Student: The target is a DUF4183 domain-containing protein from Paenibacillus: MPEINVLPTTLRYFYVLMSEVNLDDPFVISAGQFTDDDGNQAFQSIMVGPNSSSTVYINGMIQEGRIYTITSEALTLYSPGDVLLAGTPILLEVLYLTVQVVA

The starting minibinder is: SQNYNSKLTILSLLKEAYEAADSKEELKELTKMLFDWVEENSSMFSPSDKEWKEIGEFADKLIEEK

This is the structural model for those sequences.
Amino acid sequence: MPEINVLPTTLRYFYVLMSEVNLDDPFVISAGQFTDDDGNQAFQSIMVGPNSSSTVYINGMIQEGRIYTITSEALTLYSPGDVLLAGTPILLEVLYLTVQVVA
Amino acid sequence: SQNYNSKLTILSLLKEAYEAADSKEELKELTKMLFDWVEENSSMFSPSDKEWKEIGEFADKLIEEK
Repeated sequence: MPEINVLPTTLRYFYVLMSEVNLDDPFVISAGQFTDDDGNQAFQSIMVGPNSSSTVYINGMIQEGRIYTITSEALTLYSPGDVLLAGTPILLEVLYLTVQVVA
Repeated sequence: SQNYNSKLTILSLLKEAYEAADSKEELKELTKMLFDWVEENSSMFSPSDKEWKEIGEFADKLIEEK
């Protein structure tokens, strides 16, 4: 009798702005630019899909979903009227659901 | 933040079950278990009645294809 488990996995993607960024235009952070919890550039893609939930923190502050989009290749920020300073930390946190089938 | 899309999440999980199932009968059992899990987790997932109909139709197609 097979069994099914739905398992969450949490992934955290860290980035620190190298310069001032004006969000009047889309700002793209590619997957490979993020670092893991140890500061290593260990990512080739962002784990995202309809079965994921994401949270973006800018300077420790949770951001509304309307100011960003995520693909497996990049996080894009777009928030006209906002400017981010050099040294601003950005955290992308993704909760991703998968199925485990146990025979 | 951006939350799950309830319908598309369940469709994605159905696709994973399809890939994991070795037979039509096994897929039927996994699909039932998955739907039970979704109902037990209604705080995270709340498909509308229309969306449940669409999910059921997709599950039926996958079962027929297996």

All structures and binding changes here are computed predictions, not measurements.

In the first step, where does mutating the binder's leucine 34 to lysine land relative to the start?

Tutor: Below it in predicted binding, so the start remains the incumbent. Leu34, in helix 2, rests against target Ile4. The variant has no reliable pose, but a charge probably suits that hydrophobic neighbor poorly.

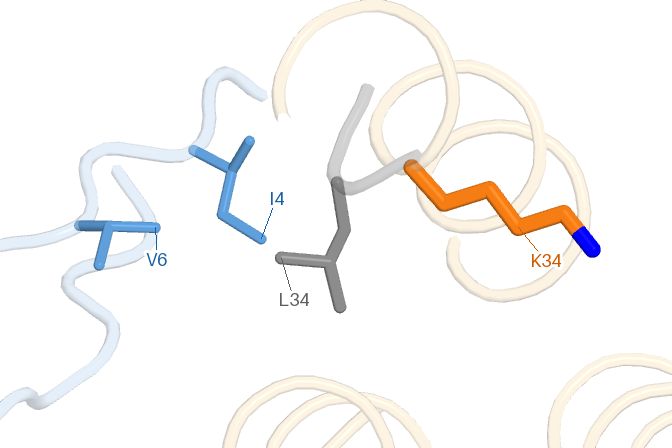
Leucine 34 (gray) to lysine (orange), overlaid on the earlier pose, with target Ile4 and Val6 (blue). In every panel, a dashed line is a polar contact in that particular model; a bond that most other predictions lack is treated as absent in the text.

Student: What happens to affinity with leucine 8 to methionine and leucine 34 to phenylalanine?

Tutor: Predicted affinity falls. Leu8, in helix 1, meets target Pro50, while Leu34 meets target Ile4. Either replacement might fit badly, but the variant's placement is too uncertain to say.

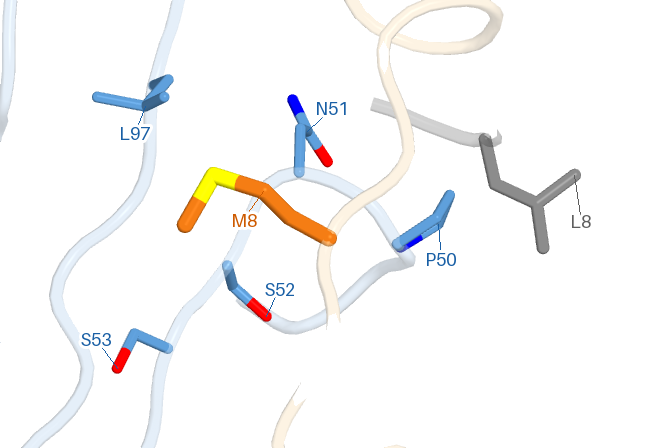
Leucine 8 to methionine, overlaid on the earlier pose, near target Pro50 and Asn51.

Student: With serine 1 to threonine and alanine 20 to glutamate, would the complex be more or less stable?

Tutor: About equally stable in the model, so neither is kept. At the binder's tip, Thr1 hydrogen-bonds to target Thr55, which serine packed against, and trades a bond with target Gly65 for one with Tyr68. Glu20 touches target Val101, as alanine did.

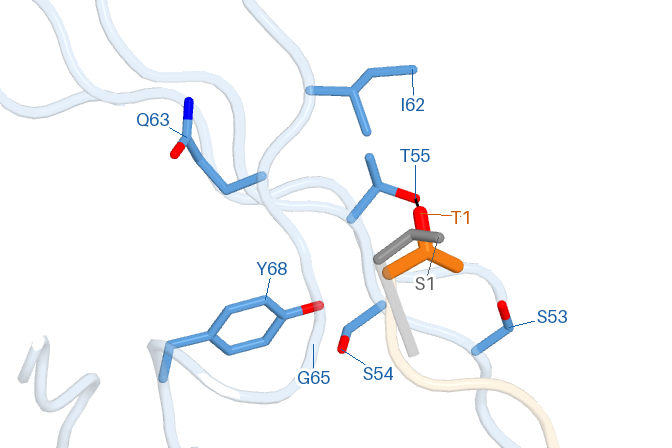
Serine 1 to threonine, with target Thr55, Gln63, Gly65 and Tyr68.

Student: True or false: tyrosine 4 to phenylalanine would cost some binding.

Tutor: False; predicted binding improves, giving a new incumbent. This ring, in the opening loop, keeps target Asn51, Ser52, Ser53 and Leu97 and adds Leu95. Dropping the hydroxyl probably suits those leucines, even though binder Asn5 and Leu8 lose their hold on target Pro50.

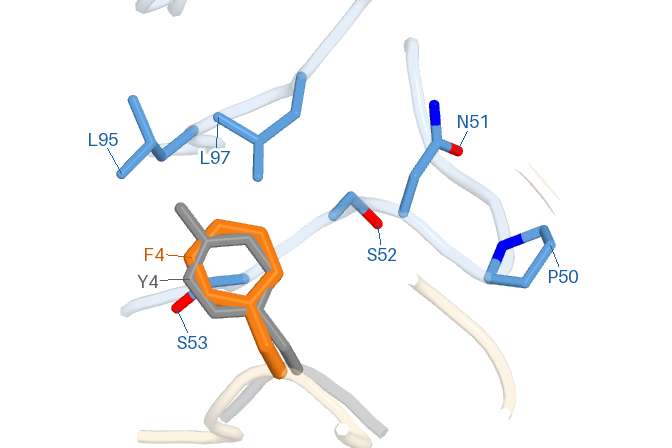
Tyrosine 4 to phenylalanine, with target Asn51, Ser53, Leu95 and Leu97.

Student: Where does leucine 8 to tryptophan with leucine 13 to methionine land?

Tutor: Far below the incumbent in predicted binding. Leu8 only grazes target Pro50, whereas Leu13, in helix 1, sits against the target strand at Leu97, Thr98 and Val99. Disturbed packing or tryptophan's bulk could be responsible; there is no dependable structure to consult.

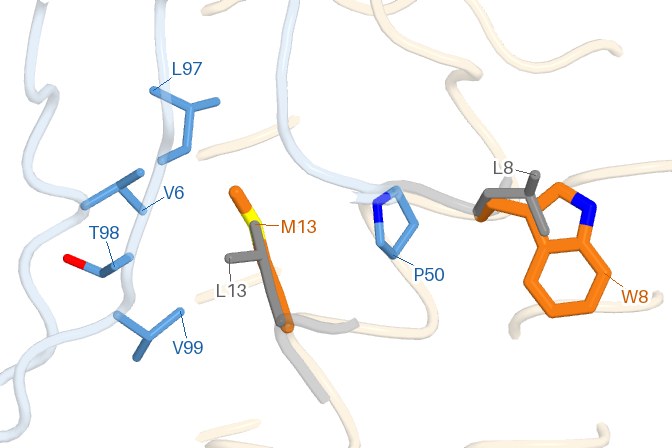
Leucine 13 to methionine and leucine 8 to tryptophan, with target Pro50, Leu97 and Val99.

Student: How does affinity respond to phenylalanine 4 to asparagine plus glutamate 16 to asparagine?

Tutor: It is predicted to fall sharply. Phe4 covers target Leu95 and Leu97, and Glu16, in helix 1, hydrogen-bonds to the backbone of target Val99. Short, polar asparagines may do neither job, though their contacts are uncertain.

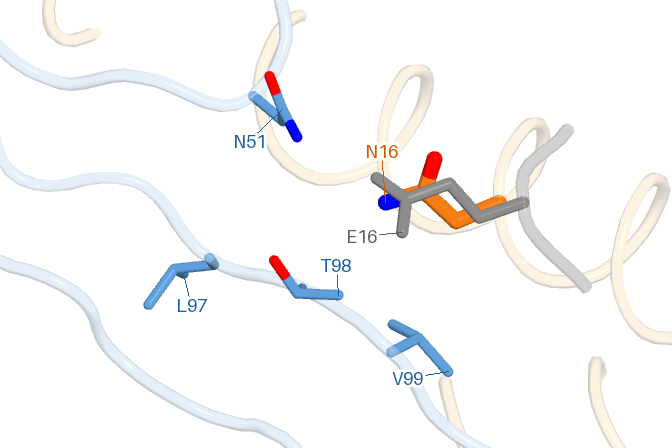
Glutamate 16 to asparagine, with target Thr98 and Val99.

Student: Would glutamine 2 to asparagine with tryptophan 37 to tyrosine make the complex more or less stable?

Tutor: Much less stable, by prediction. Gln2 ties the opening loop to target Ser53, Ser54, Gly65 and Tyr68 through hydrogen bonds, and Trp37, in helix 2, covers target Val6. Both replacements are smaller and may fall short, but no trustworthy pose emerges.

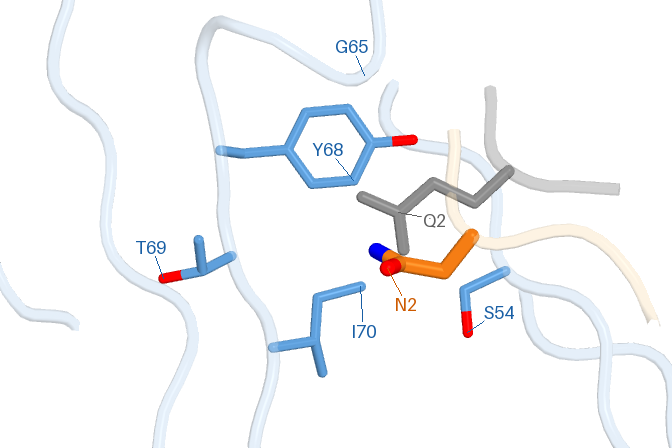
Glutamine 2 to asparagine, with target Ser54, Gly65 and Tyr68.

Student: True or false: tryptophan 37 to tyrosine alone would cost binding.

Tutor: True, the model predicts a loss. Tyrosine still touches target Val6, though its smaller ring may cover it less well. The previous step's drop is larger, suggesting that shortening Gln2 does harm too.

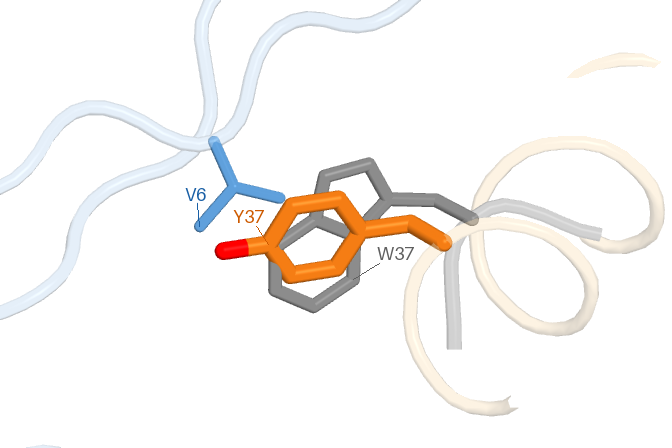
Tryptophan 37 to tyrosine, beside target Val6.

Student: Where do asparagine 3 to glutamine and serine 12 to histidine put the design?

Tutor: Far above the incumbent in predicted binding, and both carry forward. In helix 1, Ser12 simply touched target Asn51; histidine's longer, polar side chain hydrogen-bonds to it and also reaches Pro50. Binder position 3 skims target Ser52 and Ser53 either way. The contacts point toward His12, but neither mutation is tested alone.

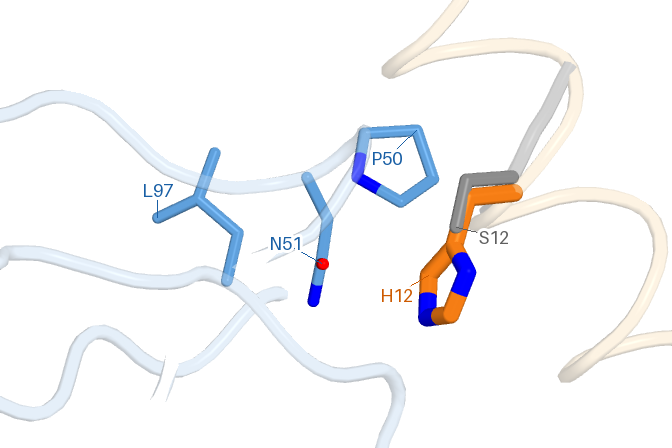
Serine 12 to histidine, with target Pro50, Asn51 and Leu97.

Student: What happens to affinity with leucine 13 to glutamine and tryptophan 37 to isoleucine?

Tutor: Computed affinity drops steeply. Both original residues lie against target Val6, and Leu13 also spans target Leu97 through Val99. The variant cannot be placed reliably, but added polarity and a lost ring plausibly spoil this hydrophobic patch.

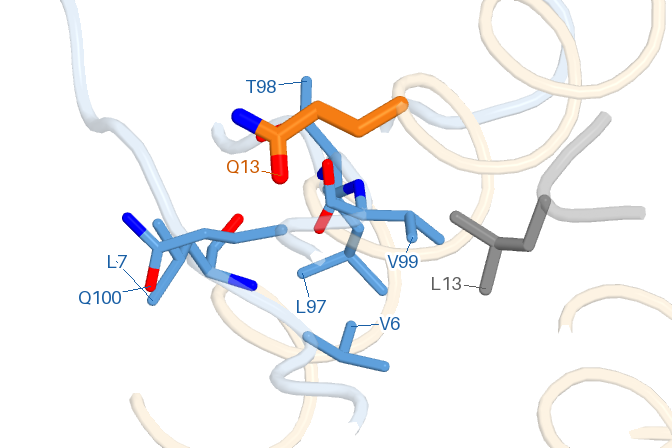
Leucine 13 to glutamine, overlaid on the earlier pose, with target Val6, Leu97 and Val99.

Student: Is the complex more or less stable with glutamine 2 to isoleucine?

Tutor: Far less stable in the model. Glutamine's hydrogen bonds vanish, leaving Ile2 just brushing target Ser53, and binder Ser1 loses its backbone bonds to target Gln63 and Gly65. Glutamine's amide apparently holds the whole tip in place.

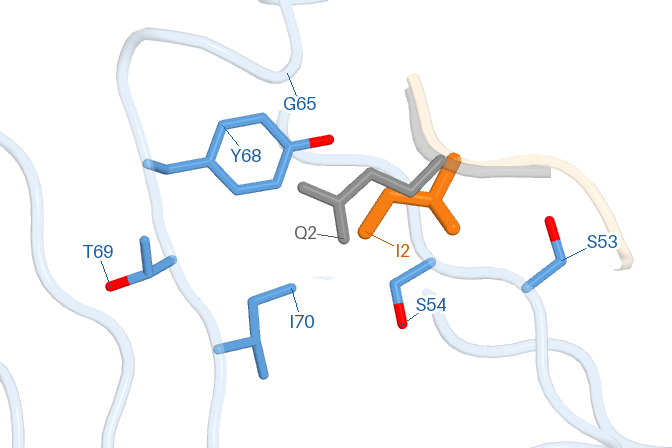
Glutamine 2 to isoleucine, with target Ser53, Ser54, Gly65 and Tyr68.

Student: True or false: alanine 20 to leucine with leucine 30 to tyrosine would cost binding.

Tutor: False; the pair gains predicted binding and becomes the incumbent. Leu20, in helix 1, adds target Val99 and Gln100 to alanine's contact with Val101. Tyr30, in helix 2, keeps target Pro2 and Val101 and adds Ile4, although binder Met33 leaves Pro2. Larger side chains seem to cover this mostly nonpolar surface better, with their separate contributions unknown.

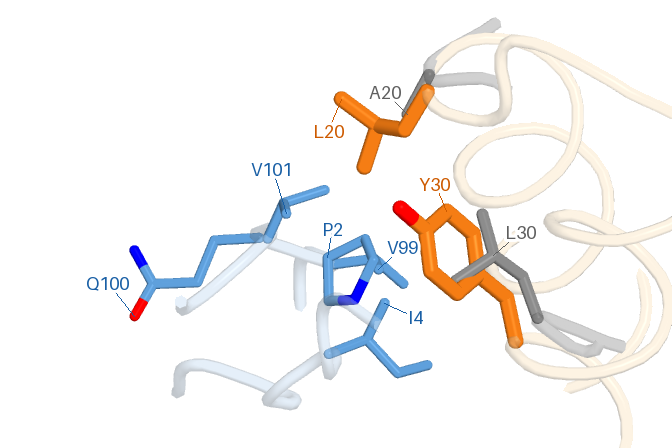
Leucine 30 to tyrosine and alanine 20 to leucine, with target Pro2, Ile4 and Val99 through Val101.

Student: Where does leucine 13 to isoleucine land?

Tutor: Far below the incumbent, as modelled. Ile13 keeps target Val99 but loses Leu97 and Thr98, and renewed packing of binder Leu34 on target Ile4 does not compensate. Both side chains are hydrophobic, so shape probably matters: isoleucine branches closer to the backbone.

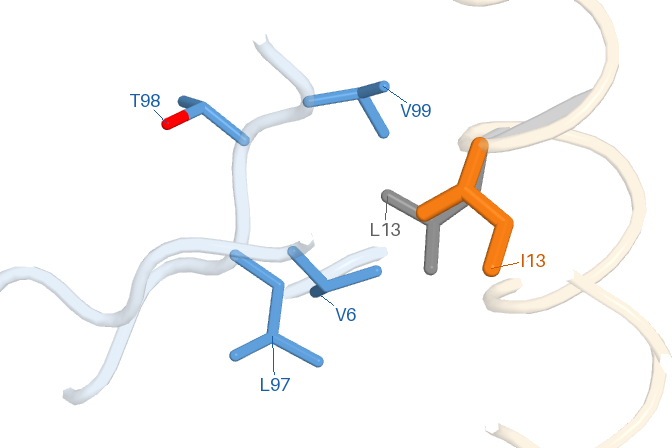
Leucine 13 to isoleucine, with target Leu97, Thr98 and Val99.

Student: On this incumbent, what do glutamine 2 to asparagine and tryptophan 37 to tyrosine do to affinity?

Tutor: Expected affinity falls. Asn2 keeps the backbone bond with target Ser54 and touches Tyr68, but loses glutamine's other hydrogen bonds, probably for lack of reach. Binder Ser1 also lets go, while Tyr37 still meets target Val6. Both mutations may contribute.

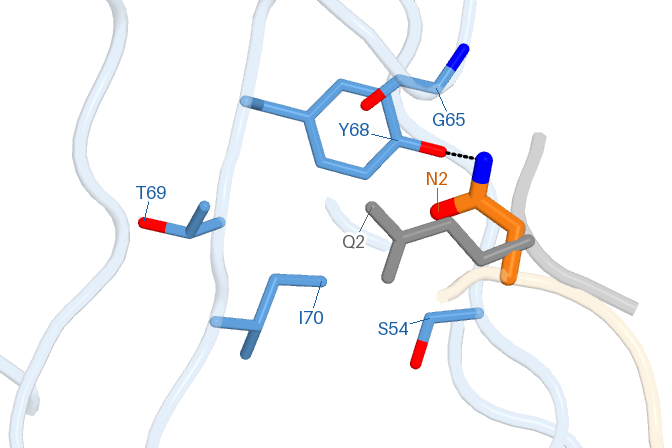
Glutamine 2 to asparagine, near target Ser54, Gly65 and Tyr68.

Student: Would threonine 9 to tryptophan with histidine 12 to glutamine leave the complex more or less stable?

Tutor: Much less stable, the model says. From helix 1, Thr9 hydrogen-bonds to the backbone of target Pro50, and His12 to target Asn51. The new arrangement is unclear, but tryptophan may crowd that loop and glutamine may not replace histidine's ring.

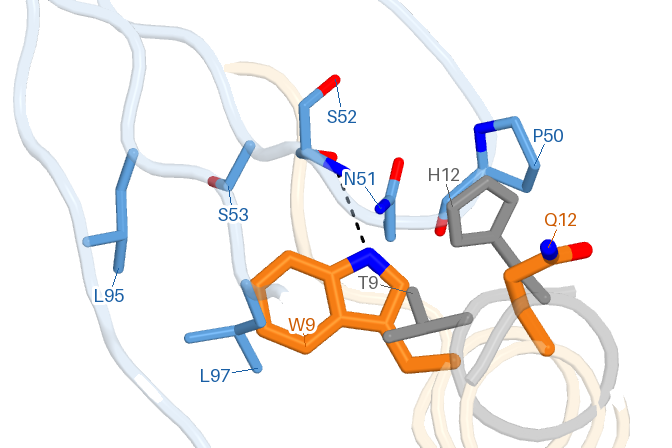
Threonine 9 to tryptophan and histidine 12 to glutamine, with target Pro50 and Asn51.

Student: True or false: glutamate 16 to tryptophan would cost binding.

Tutor: True, and the predicted loss is large. Trp16 still lies against target Thr98 and Val99 but lacks the bond to Val99's backbone. Binder His12 also loses its bond to target Asn51, and Leu13 slips off target Thr98, suggesting that the bulk disturbs the helix's seating.

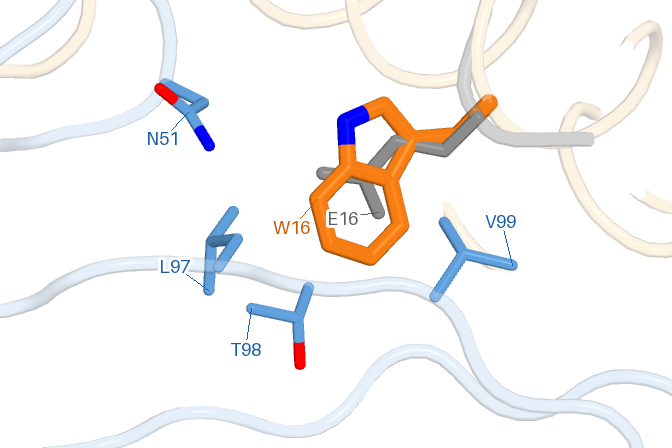
Glutamate 16 to tryptophan, with target Asn51, Thr98 and Val99.

Student: Where does phenylalanine 4 to leucine with threonine 9 to serine land?

Tutor: Far below the incumbent in predicted binding. Leu4 misses target Leu95 and Leu97, Ser9 loses threonine's hydrogen bonds to target Pro50, and His12 comes off that proline too. Similar chemistry in smaller side chains seems insufficient, though their effects cannot be separated.

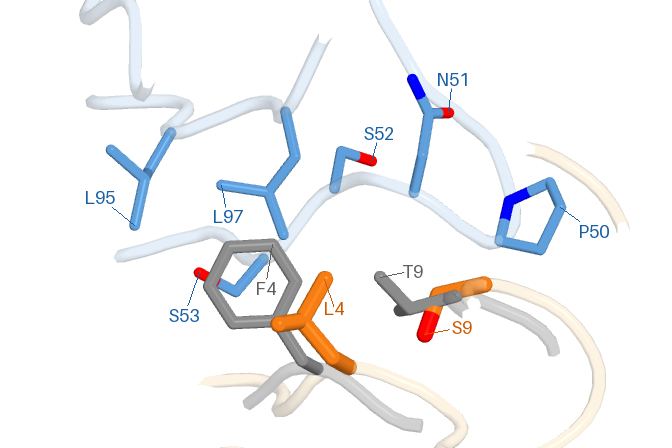
Phenylalanine 4 to leucine and threonine 9 to serine, with target Pro50, Leu95 and Leu97.

Student: What happens to affinity with glutamate 16 to isoleucine and leucine 34 to valine?

Tutor: Predicted affinity falls heavily. Ile16 touches target Val99 but loses the backbone bond and the Thr98 contact, and binder His12, Leu13 and Leu20 shed contacts too. Position 34 hardly reaches the target either way. The resemblance to the Trp16 variant implicates position 16 without proving it.

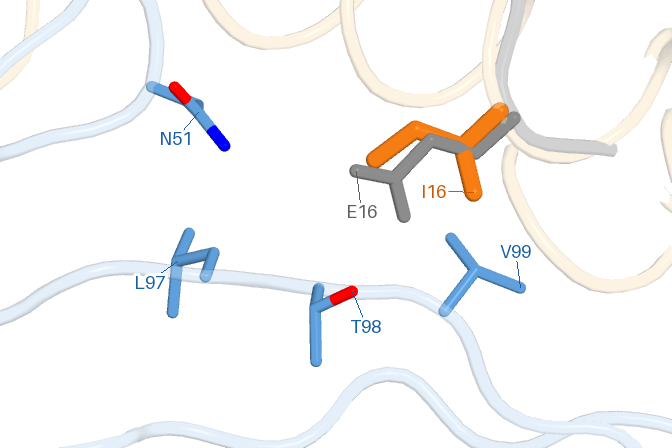
Glutamate 16 to isoleucine, with target Asn51, Thr98 and Val99.

Student: Which design is best overall?

Tutor: The one carrying Gln3, Phe4, His12, Leu20 and Tyr30, which has a confidently modelled interface and is predicted to bind far better than the start: SQQFNSKLTILHLLKEAYELADSKEELKEYTKMLFDWVEENSSMFSPSDKEWKEIGEFADKLIEEK

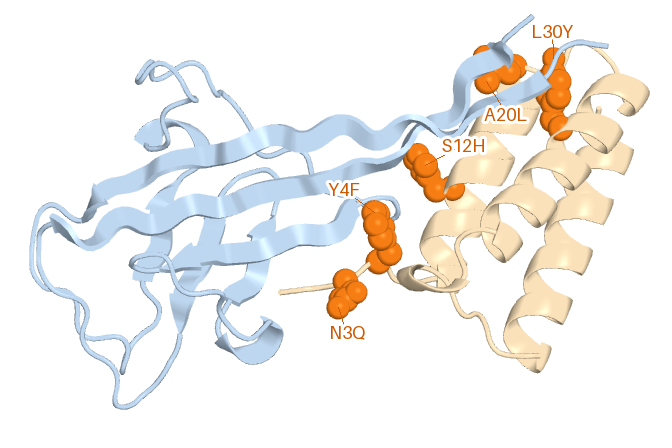
The final complex, with the target pale blue, the binder pale orange and side chains differing from the start as orange spheres.

Student: What does this target want from a binder?

Tutor: The predictions favor hydrogen bonds alongside closely fitted hydrophobic packing. For the bonds, they favor glutamine's long amide at binder position 2, reaching the backbone of target Gly65 and Tyr68; Thr9 and His12 on the target's Pro50 and Asn51 loop; and Glu16 at the backbone of target Val99.

For packing, they favor Phe4 against target Leu95 and Leu97, Leu13 along the same strand, and Trp37 over target Val6. The larger pair Leu20 and Tyr30 covers the area around target Val101 and Ile4.

They argue against lysine at binder position 34, hydrophobic replacements at 2 or 16, and a smaller ring at 37. Even a conservative swap, such as isoleucine at 13, can carry a large predicted cost.